# Side-chain replacements in a minibinder against a DUF3127 protein

The target was a bacterial DUF3127 domain-containing protein.

Target sequence: MAYELSGKIKLIQDPQTFESGFTKREMVVTVEDGKYPQEIALEFVQDKIALLDALQPGQEVKVSFDLRGREYKGRYFNNLQGWRVDVLSGDGDGGNSGETHYPEPSDFDDGDIPF

Starting binder sequence: MEYLAERLIKRVHRSSDSAGVVAYRFLRENSWLTEDDIIEIGDFLIQYNLSGAISDRDVEEILEMFIIYVNQ

Modelled complex:
Amino acid sequence: MAYELSGKIKLIQDPQTFESGFTKREMVVTVEDGKYPQEIALEFVQDKIALLDALQPGQEVKVSFDLRGREYKGRYFNNLQGWRVDVLSGDGDGGNSGETHYPEPSDFDDGDIPF
Amino acid sequence: MEYLAERLIKRVHRSSDSAGVVAYRFLRENSWLTEDDIIEIGDFLIQYNLSGAISDRDVEEILEMFIIYVNQ
């Protein structure tokens, strides 16, 4: 099942590579929730790690993720596996900051066509 | 213990034997592991399963073998 959360990036860990060849990267997002901000860790694996390359702490983002969980020895484990990040800063349609500041909302992808 | 969990996953993926059989052999080869060590390896295996690095089927077989082994 797909979920979304929005908040300010608190930190982005460096990629972690395991001996098996498995790679992952963690991002923590601070989600405002009344009096007590929630610091939510999300994991990006394998090719999804690259989604974090253009991000930095302090940006407002919307993260799309899968929620996974299971029990082991009476303890419950949860994993939030991110698969999309939309930057919410600026006036653009979740794209790059650049040329999207004009009054028209255009379908501006990665920094706009060179026109 | 995370290193040992990674090694176990690698062995399971390389073997034609069931994940349970591979797990039993792994524990016998590492008989110095305490019950707490085996539980810690299991924690990493759960985390790896949730990340997608090992299938539900394989992780269940391994963890069932861990329980059997610890309770013998």

Every structure and every change in binding described here was computed, not measured.

## Leucine 63 to tyrosine

The first candidate changed the binder's leucine 63 to tyrosine, and predicted binding worsened against the starting design, which remained the baseline. Leu63, in helix 4, had rested against the target's Tyr72. The variant could not be placed reliably, so crowding by the larger ring was only a possible explanation.

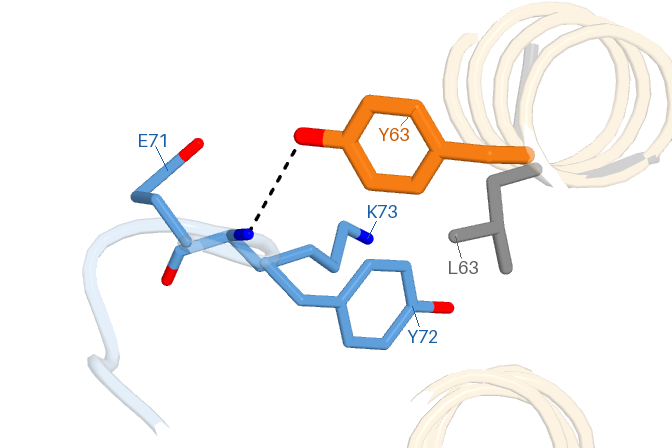
Leucine 63 to tyrosine, with the old side chain gray, the new one orange, and target Glu71, Tyr72 and Lys73 blue. Each close-up shows one of several predicted models, with close polar atoms joined by dashes; only those that persist from model to model count as bonds in the text.

## Glycine 42 to phenylalanine and leucine 50 to tyrosine

With glycine 42 to phenylalanine and leucine 50 to tyrosine, predicted binding deteriorated sharply relative to the baseline. In binder helix 3, Gly42 had only grazed target Tyr72, while Leu50 had nestled among target Arg68, Gly69, Arg70, Phe77, Asn78 and Asn79. No dependable complex emerged. Either ring may have been too bulky, but their effects could not be separated.

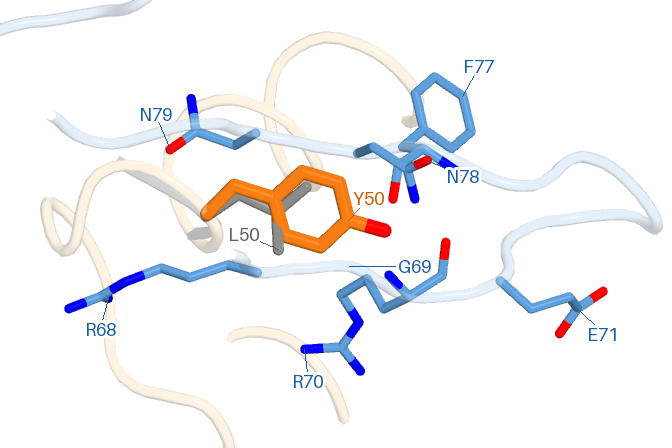
Leucine 50 to tyrosine, overlaid on the earlier pose, near target Arg68, Gly69, Arg70 and Phe77.

## Leucine 50 to aspartate

In the modelled complex, the leucine 50 to aspartate variant bound far less favorably than the baseline. Its position on the target was uncertain. Target Arg68 and Arg70 might seem to invite an acid, but arginine also offers a hydrocarbon stem for packing. The loss suggested that this site needed a nonpolar occupant, since burying a carboxylate means stripping away its water.

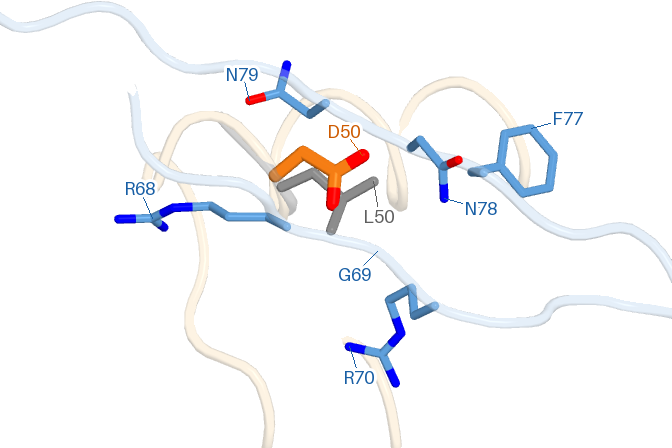
Leucine 50 to aspartate, overlaid on the earlier pose, among target Arg68, Arg70, Phe77 and Asn79.

## Isoleucine 39 to tryptophan and glutamate 60 to tryptophan

Upon changing isoleucine 39 to tryptophan and glutamate 60 to tryptophan, the complex was predicted to form less readily. Binder Ile39, in helix 3, had touched target Lys73, and binder Glu60, in helix 4, had formed a salt bridge with target Arg70. Tryptophan could not supply that charge pairing, although without a trustworthy structure the cause stayed open.

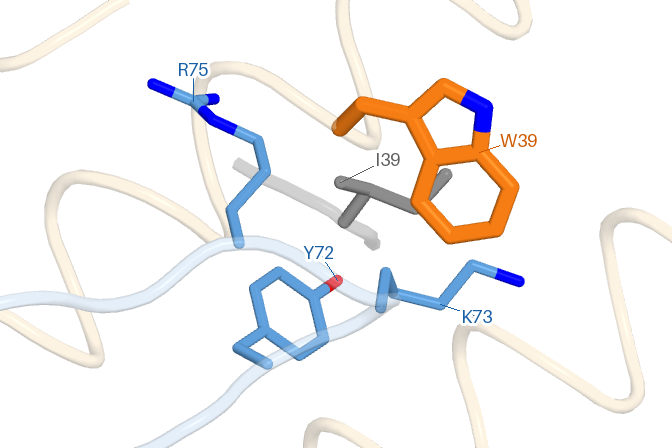
Isoleucine 39 to tryptophan beside target Tyr72, Lys73 and Arg75.

## Glycine 42 to glutamine

The next replacement was glycine 42 to glutamine, and predicted binding held about level. Glutamine lay against target Tyr72, which glycine had scarcely reached. Elsewhere, binder Ile67 met target Lys73, while binder Glu60 lost its salt bridge to target Arg70. The gains and the loss may have cancelled, and the replacement was not kept.

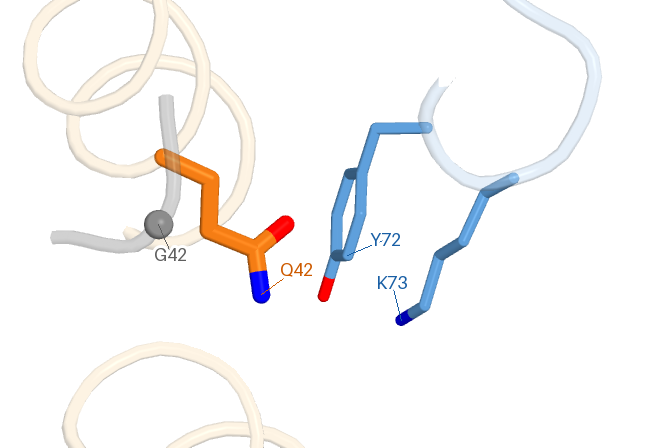
Glycine 42 to glutamine beside target Tyr72 and Lys73.

## Glutamate 6 to aspartate

For glutamate 6 to aspartate, predicted binding improved relative to the baseline. Glu6, in binder helix 1, had leaned on target Phe18 with its charge close to target Glu19. Asp6 kept both features, but also packed against Glu19 and hydrogen-bonded to the target loop, through the backbone of Glu19 and Ser20 and the Ser20 side chain. Being one carbon shorter probably put the carboxylate where these bonds could outweigh the repulsion. Asp6 entered the baseline.

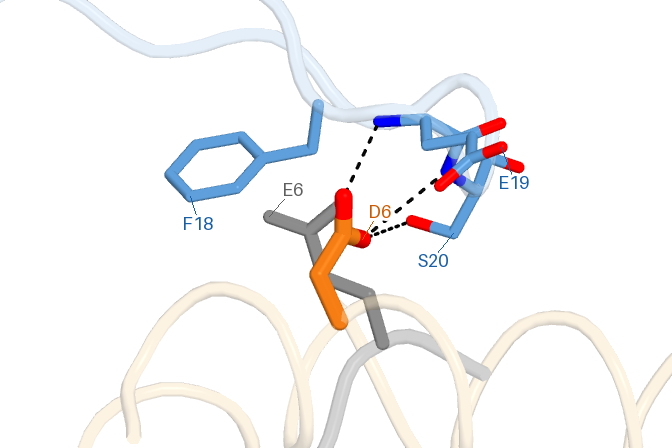
Glutamate 6 to aspartate beside target Phe18, Glu19 and Ser20.

## Isoleucine 46 to valine

In the computed complex, the isoleucine 46 to valine variant bound about as favorably as the baseline. From binder helix 3, both side chains contacted target Arg70, Tyr72 and Phe77. Valine is likewise branched and nonpolar, and the missing carbon apparently mattered little. The baseline retained isoleucine.

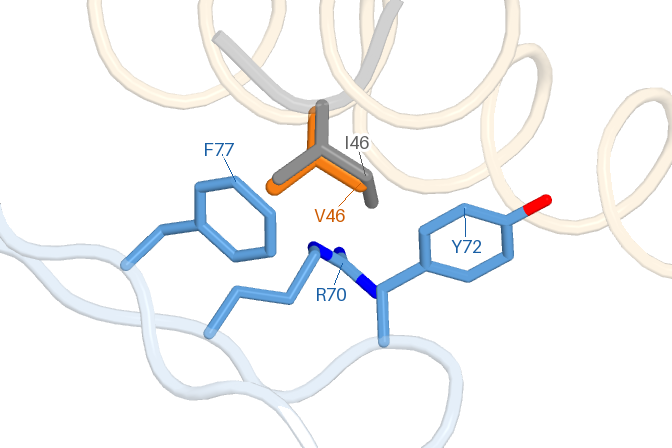
Isoleucine 46 to valine among target Arg70, Tyr72 and Phe77.

## Glutamate 60 to tyrosine and leucine 63 to methionine

After glutamate 60 to tyrosine and leucine 63 to methionine, the complex was expected to form less readily. Binder Tyr60 only brushed target Arg70, where glutamate had made a salt bridge. Binder Met63 stayed against target Tyr72 and added a backbone hydrogen bond with it. The lost charge pair seemed the likelier cause, though neither replacement was tried alone.

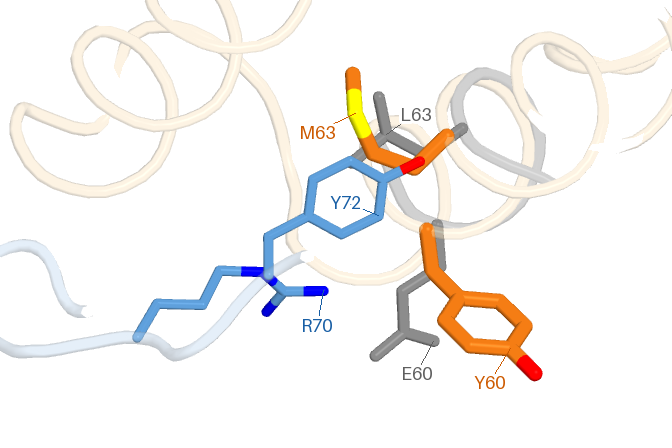
Leucine 63 to methionine and glutamate 60 to tyrosine beside target Arg70 and Tyr72.

## Glycine 42 to leucine and alanine 53 to leucine

This candidate combined glycine 42 to leucine with alanine 53 to leucine, and predicted binding worsened. Binder Leu42 reached target Tyr72, and Leu53, in a binder loop, added target Phe18 to alanine's contact with target Phe22. However, binder Ile39 came away from target Lys73, and binder Leu50 from target Arg70. The added bulk may have bought local contacts at the expense of the wider fit.

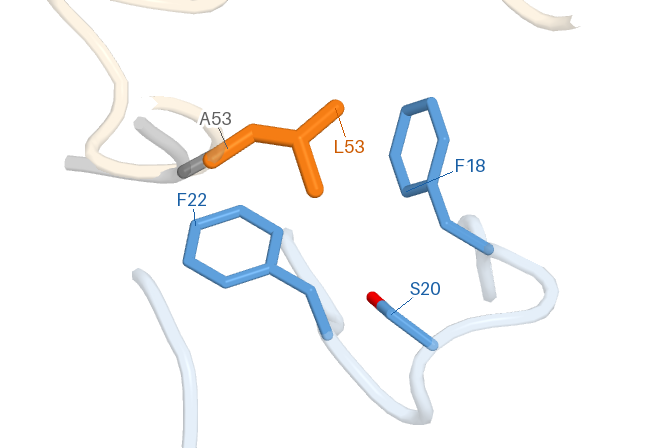
Alanine 53 to leucine beside target Phe18, Ser20 and Phe22.

## Isoleucine 9 to leucine and isoleucine 46 to lysine

With isoleucine 9 to leucine and isoleucine 46 to lysine, computed binding fell far below the baseline. Position 9, in binder helix 1, switched from target Ser20 to Phe18. Binder Lys46 still touched target Tyr72 and Phe77, but left Arg70 and brought a positive charge near Arg75.

The binder's His13 and Arg14 gained contacts with the target loop, while its Ile39 and Ser51 lost their packing with target Lys73 and Phe22, respectively. Repulsion at a formerly nonpolar position was a plausible cause, but Leu9 may have contributed.

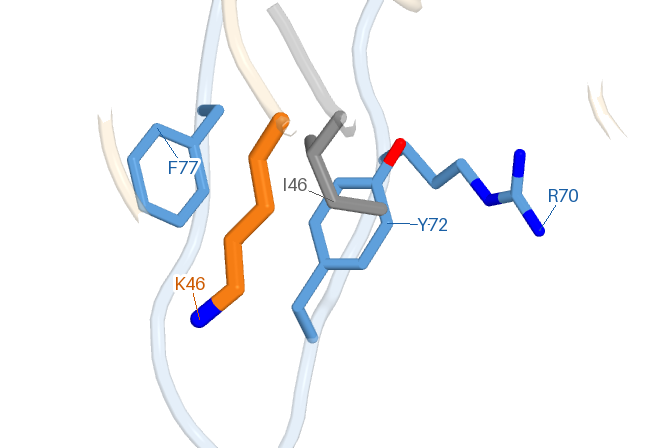
Isoleucine 46 to lysine among target Arg70, Tyr72 and Phe77.

## Tyrosine 48 to phenylalanine

In the modelled complex, the tyrosine 48 to phenylalanine variant bound more favorably than the baseline. Tyr48, in binder helix 3, had contacted target Phe18, whereas Phe48 engaged both Phe18 and Phe22. Removing the hydroxyl probably let the ring settle better into this nonpolar patch. Binder Glu2 also reached target Phe18, although a salt bridge between binder Asp56 and target Arg70 disappeared. Phe48 was carried forward alongside Asp6.

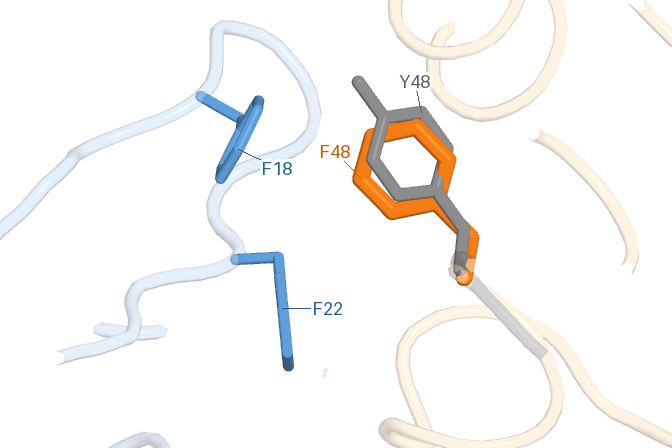
Tyrosine 48 to phenylalanine beside target Phe18 and Phe22.

## Isoleucine 9 to histidine and glycine 52 to isoleucine

Upon changing isoleucine 9 to histidine and glycine 52 to isoleucine, the complex was predicted to form much less readily. Binder His9 hardly reached target Ser20, against which isoleucine had rested. In the binder loop, Gly52 had skimmed target Phe22 and Arg68, whereas Ile52 pressed against Arg68 and Gln81.

Salt bridges appeared elsewhere, but binder Asp6, Asp43 and Gln47 lost packing contacts. These mixed changes did not clearly explain so large a drop. The loop may have needed glycine's backbone freedom, an idea this pairing could not test.

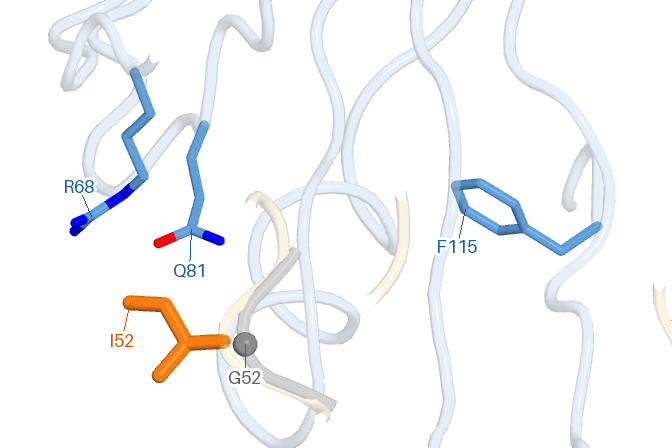
Glycine 52 to isoleucine beside target Arg68, Gln81 and Phe115.

## Isoleucine 54 to lysine and glutamate 60 to arginine

Here the replacements were isoleucine 54 to lysine and glutamate 60 to arginine, and predicted binding worsened greatly. Ile54, in the binder loop, had made no lasting target contact, while binder Glu60 had paired with target Arg70. The variant had no reliable placement. Arginine could have repelled that former partner, and lysine could have disturbed the binder's own fold.

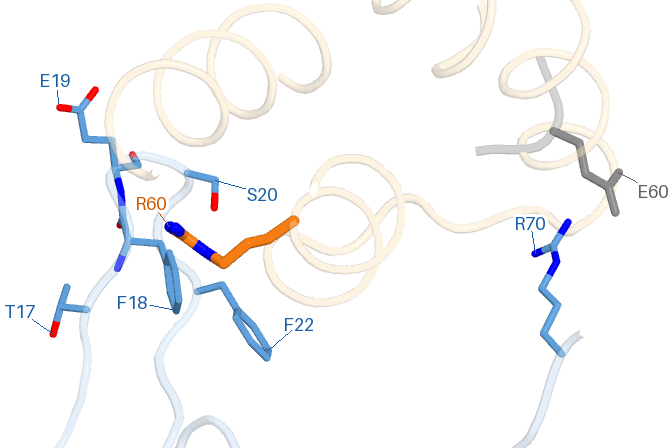
Glutamate 60 to arginine, overlaid on the earlier pose, with target Phe18, Glu19, Phe22 and Arg70.

## Isoleucine 46 to valine alongside Phe48

When isoleucine 46 to valine was tried on the baseline containing Phe48, predicted binding persisted essentially unchanged. Valine again preserved the contacts with target Arg70, Tyr72 and Phe77, although binder Leu50 lost a backbone hydrogen bond with target Arg68. The smaller side chain thus appeared tolerable in both settings, and isoleucine stayed.

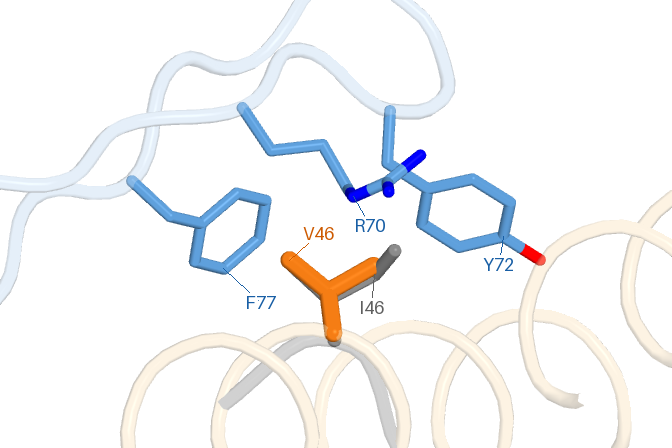
Isoleucine 46 to valine with target Arg70, Tyr72 and Phe77.

## Glutamate 2 to asparagine and leucine 50 to tyrosine

In the calculations, the variant with glutamate 2 to asparagine and leucine 50 to tyrosine bound far less favorably than the baseline. Glu2, in binder helix 1, had touched target Phe18, and binder Leu50 had sat against the target strands bearing Gly69 and Phe77. The new contacts could not be assigned. Both candidates containing Tyr50 had now fared badly, suggesting a poor fit for the ring, although each carried another replacement.

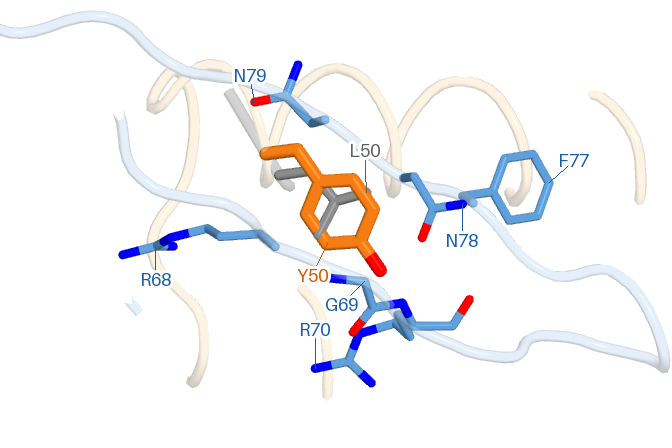
Leucine 50 to tyrosine among target Arg68, Gly69, Arg70 and Phe77.

## Aspartate 6 to arginine and leucine 50 to asparagine

After aspartate 6 to arginine and leucine 50 to asparagine, the complex was expected to form far less readily. No convincing arrangement was found. Arginine could not mimic the short carboxylate that had bonded to target Glu19 and Ser20, and asparagine put a polar amide where leucine had supplied nonpolar packing. Either change, or both, could have been responsible.

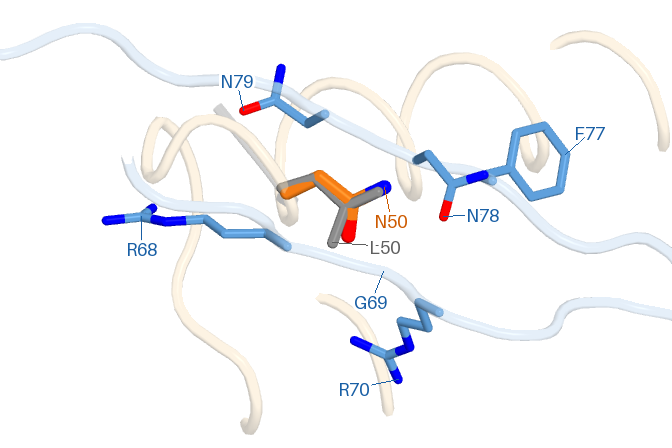
Leucine 50 to asparagine, overlaid on the earlier pose, among target Arg68, Arg70, Phe77 and Asn79.

## Aspartate 43 to asparagine and glutamate 60 to aspartate

This candidate paired aspartate 43 to asparagine with glutamate 60 to aspartate, and predicted binding improved. Asn43, in binder helix 3, stayed against target Tyr72 and Phe77 but gave up the salt bridge to Arg75. Binder Asp60 preserved the bridge to target Arg70. The contacts alone did not explain the gain. A neutral residue may have suited the aromatic surroundings, or the shorter acid may have paired at less cost in flexibility. Both replacements joined the baseline.

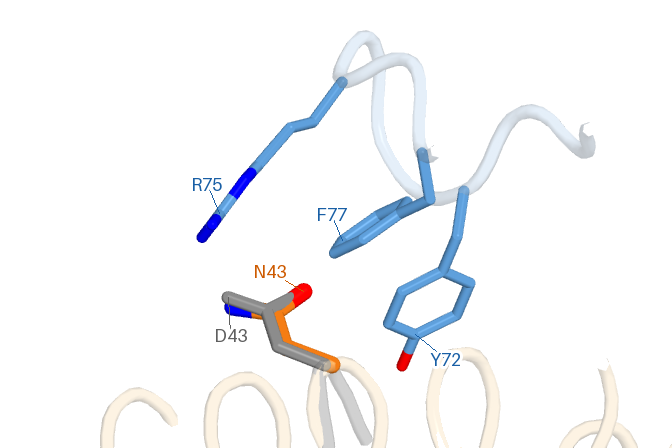
Aspartate 43 to asparagine beside target Tyr72, Arg75 and Phe77.

## Asparagine 43 to methionine and isoleucine 67 to aspartate

With asparagine 43 to methionine and isoleucine 67 to aspartate, computed binding improved relative to the baseline. Binder Met43 kept target Tyr72 and Phe77 and added packing against Arg75, as a long, flexible, nonpolar chain can. In binder helix 4, Ile67 had lacked a steady partner, whereas Asp67 formed a salt bridge with target Lys73. Either could have supplied the gain, and both were kept.

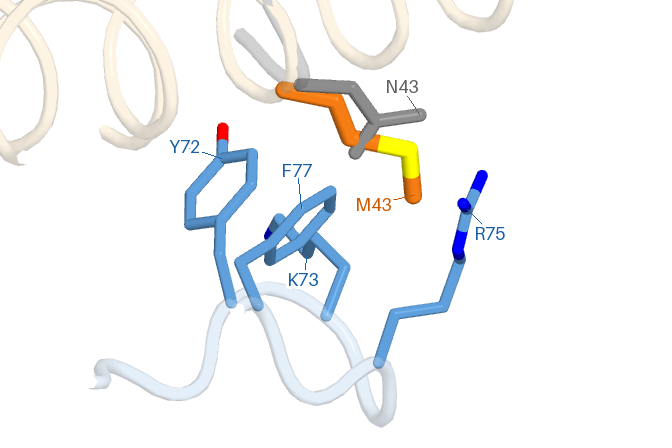
Asparagine 43 to methionine beside target Tyr72, Lys73, Arg75 and Phe77.

## The resulting design and the target's preferences

That last candidate was the best overall and was predicted to bind far better than the start. It differed from the starting binder by Asp6, Met43, Phe48, Asp60 and Asp67.

Final binder sequence: MEYLADRLIKRVHRSSDSAGVVAYRFLRENSWLTEDDIIEIGMFLIQFNLSGAISDRDVDEILEMFDIYVNQ

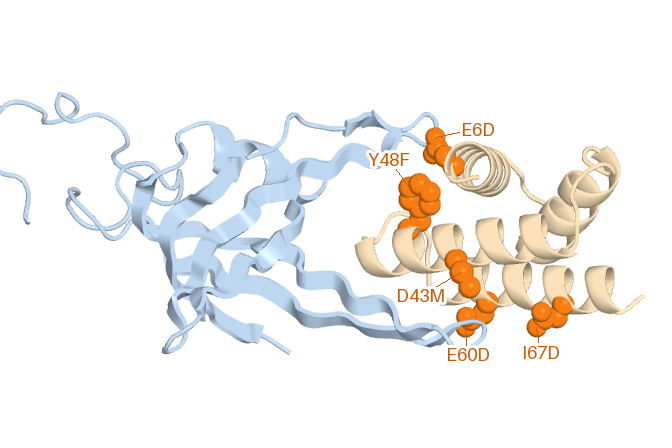
The whole final complex, with the target pale blue, the binder pale orange, and side chains that differ from the start as orange spheres.

The predictions favored a nonpolar face on binder helix 3: leucine at 50 against the target strands, isoleucine or valine at 46, and phenylalanine at 48 against target Phe18 and Phe22. Methionine at 43 extended this face, though its benefit was never isolated. Around it, they favored leucine at 63 against target Tyr72 and short acids, with binder Asp6 bonding to the target loop and, as parts of paired replacements, Asp60 and Asp67 meeting target Arg70 and Lys73.

The clearest thing to avoid was aspartate at binder position 50, and every other candidate that gave up that leucine also fared much worse. Tyrosine at 63 was disfavored too. With less certainty, because the changes came in pairs, the predictions argued against positive charge at 6, 46 or 60, against losing the acid at 60, and against bulky residues at loop positions 52 and 53.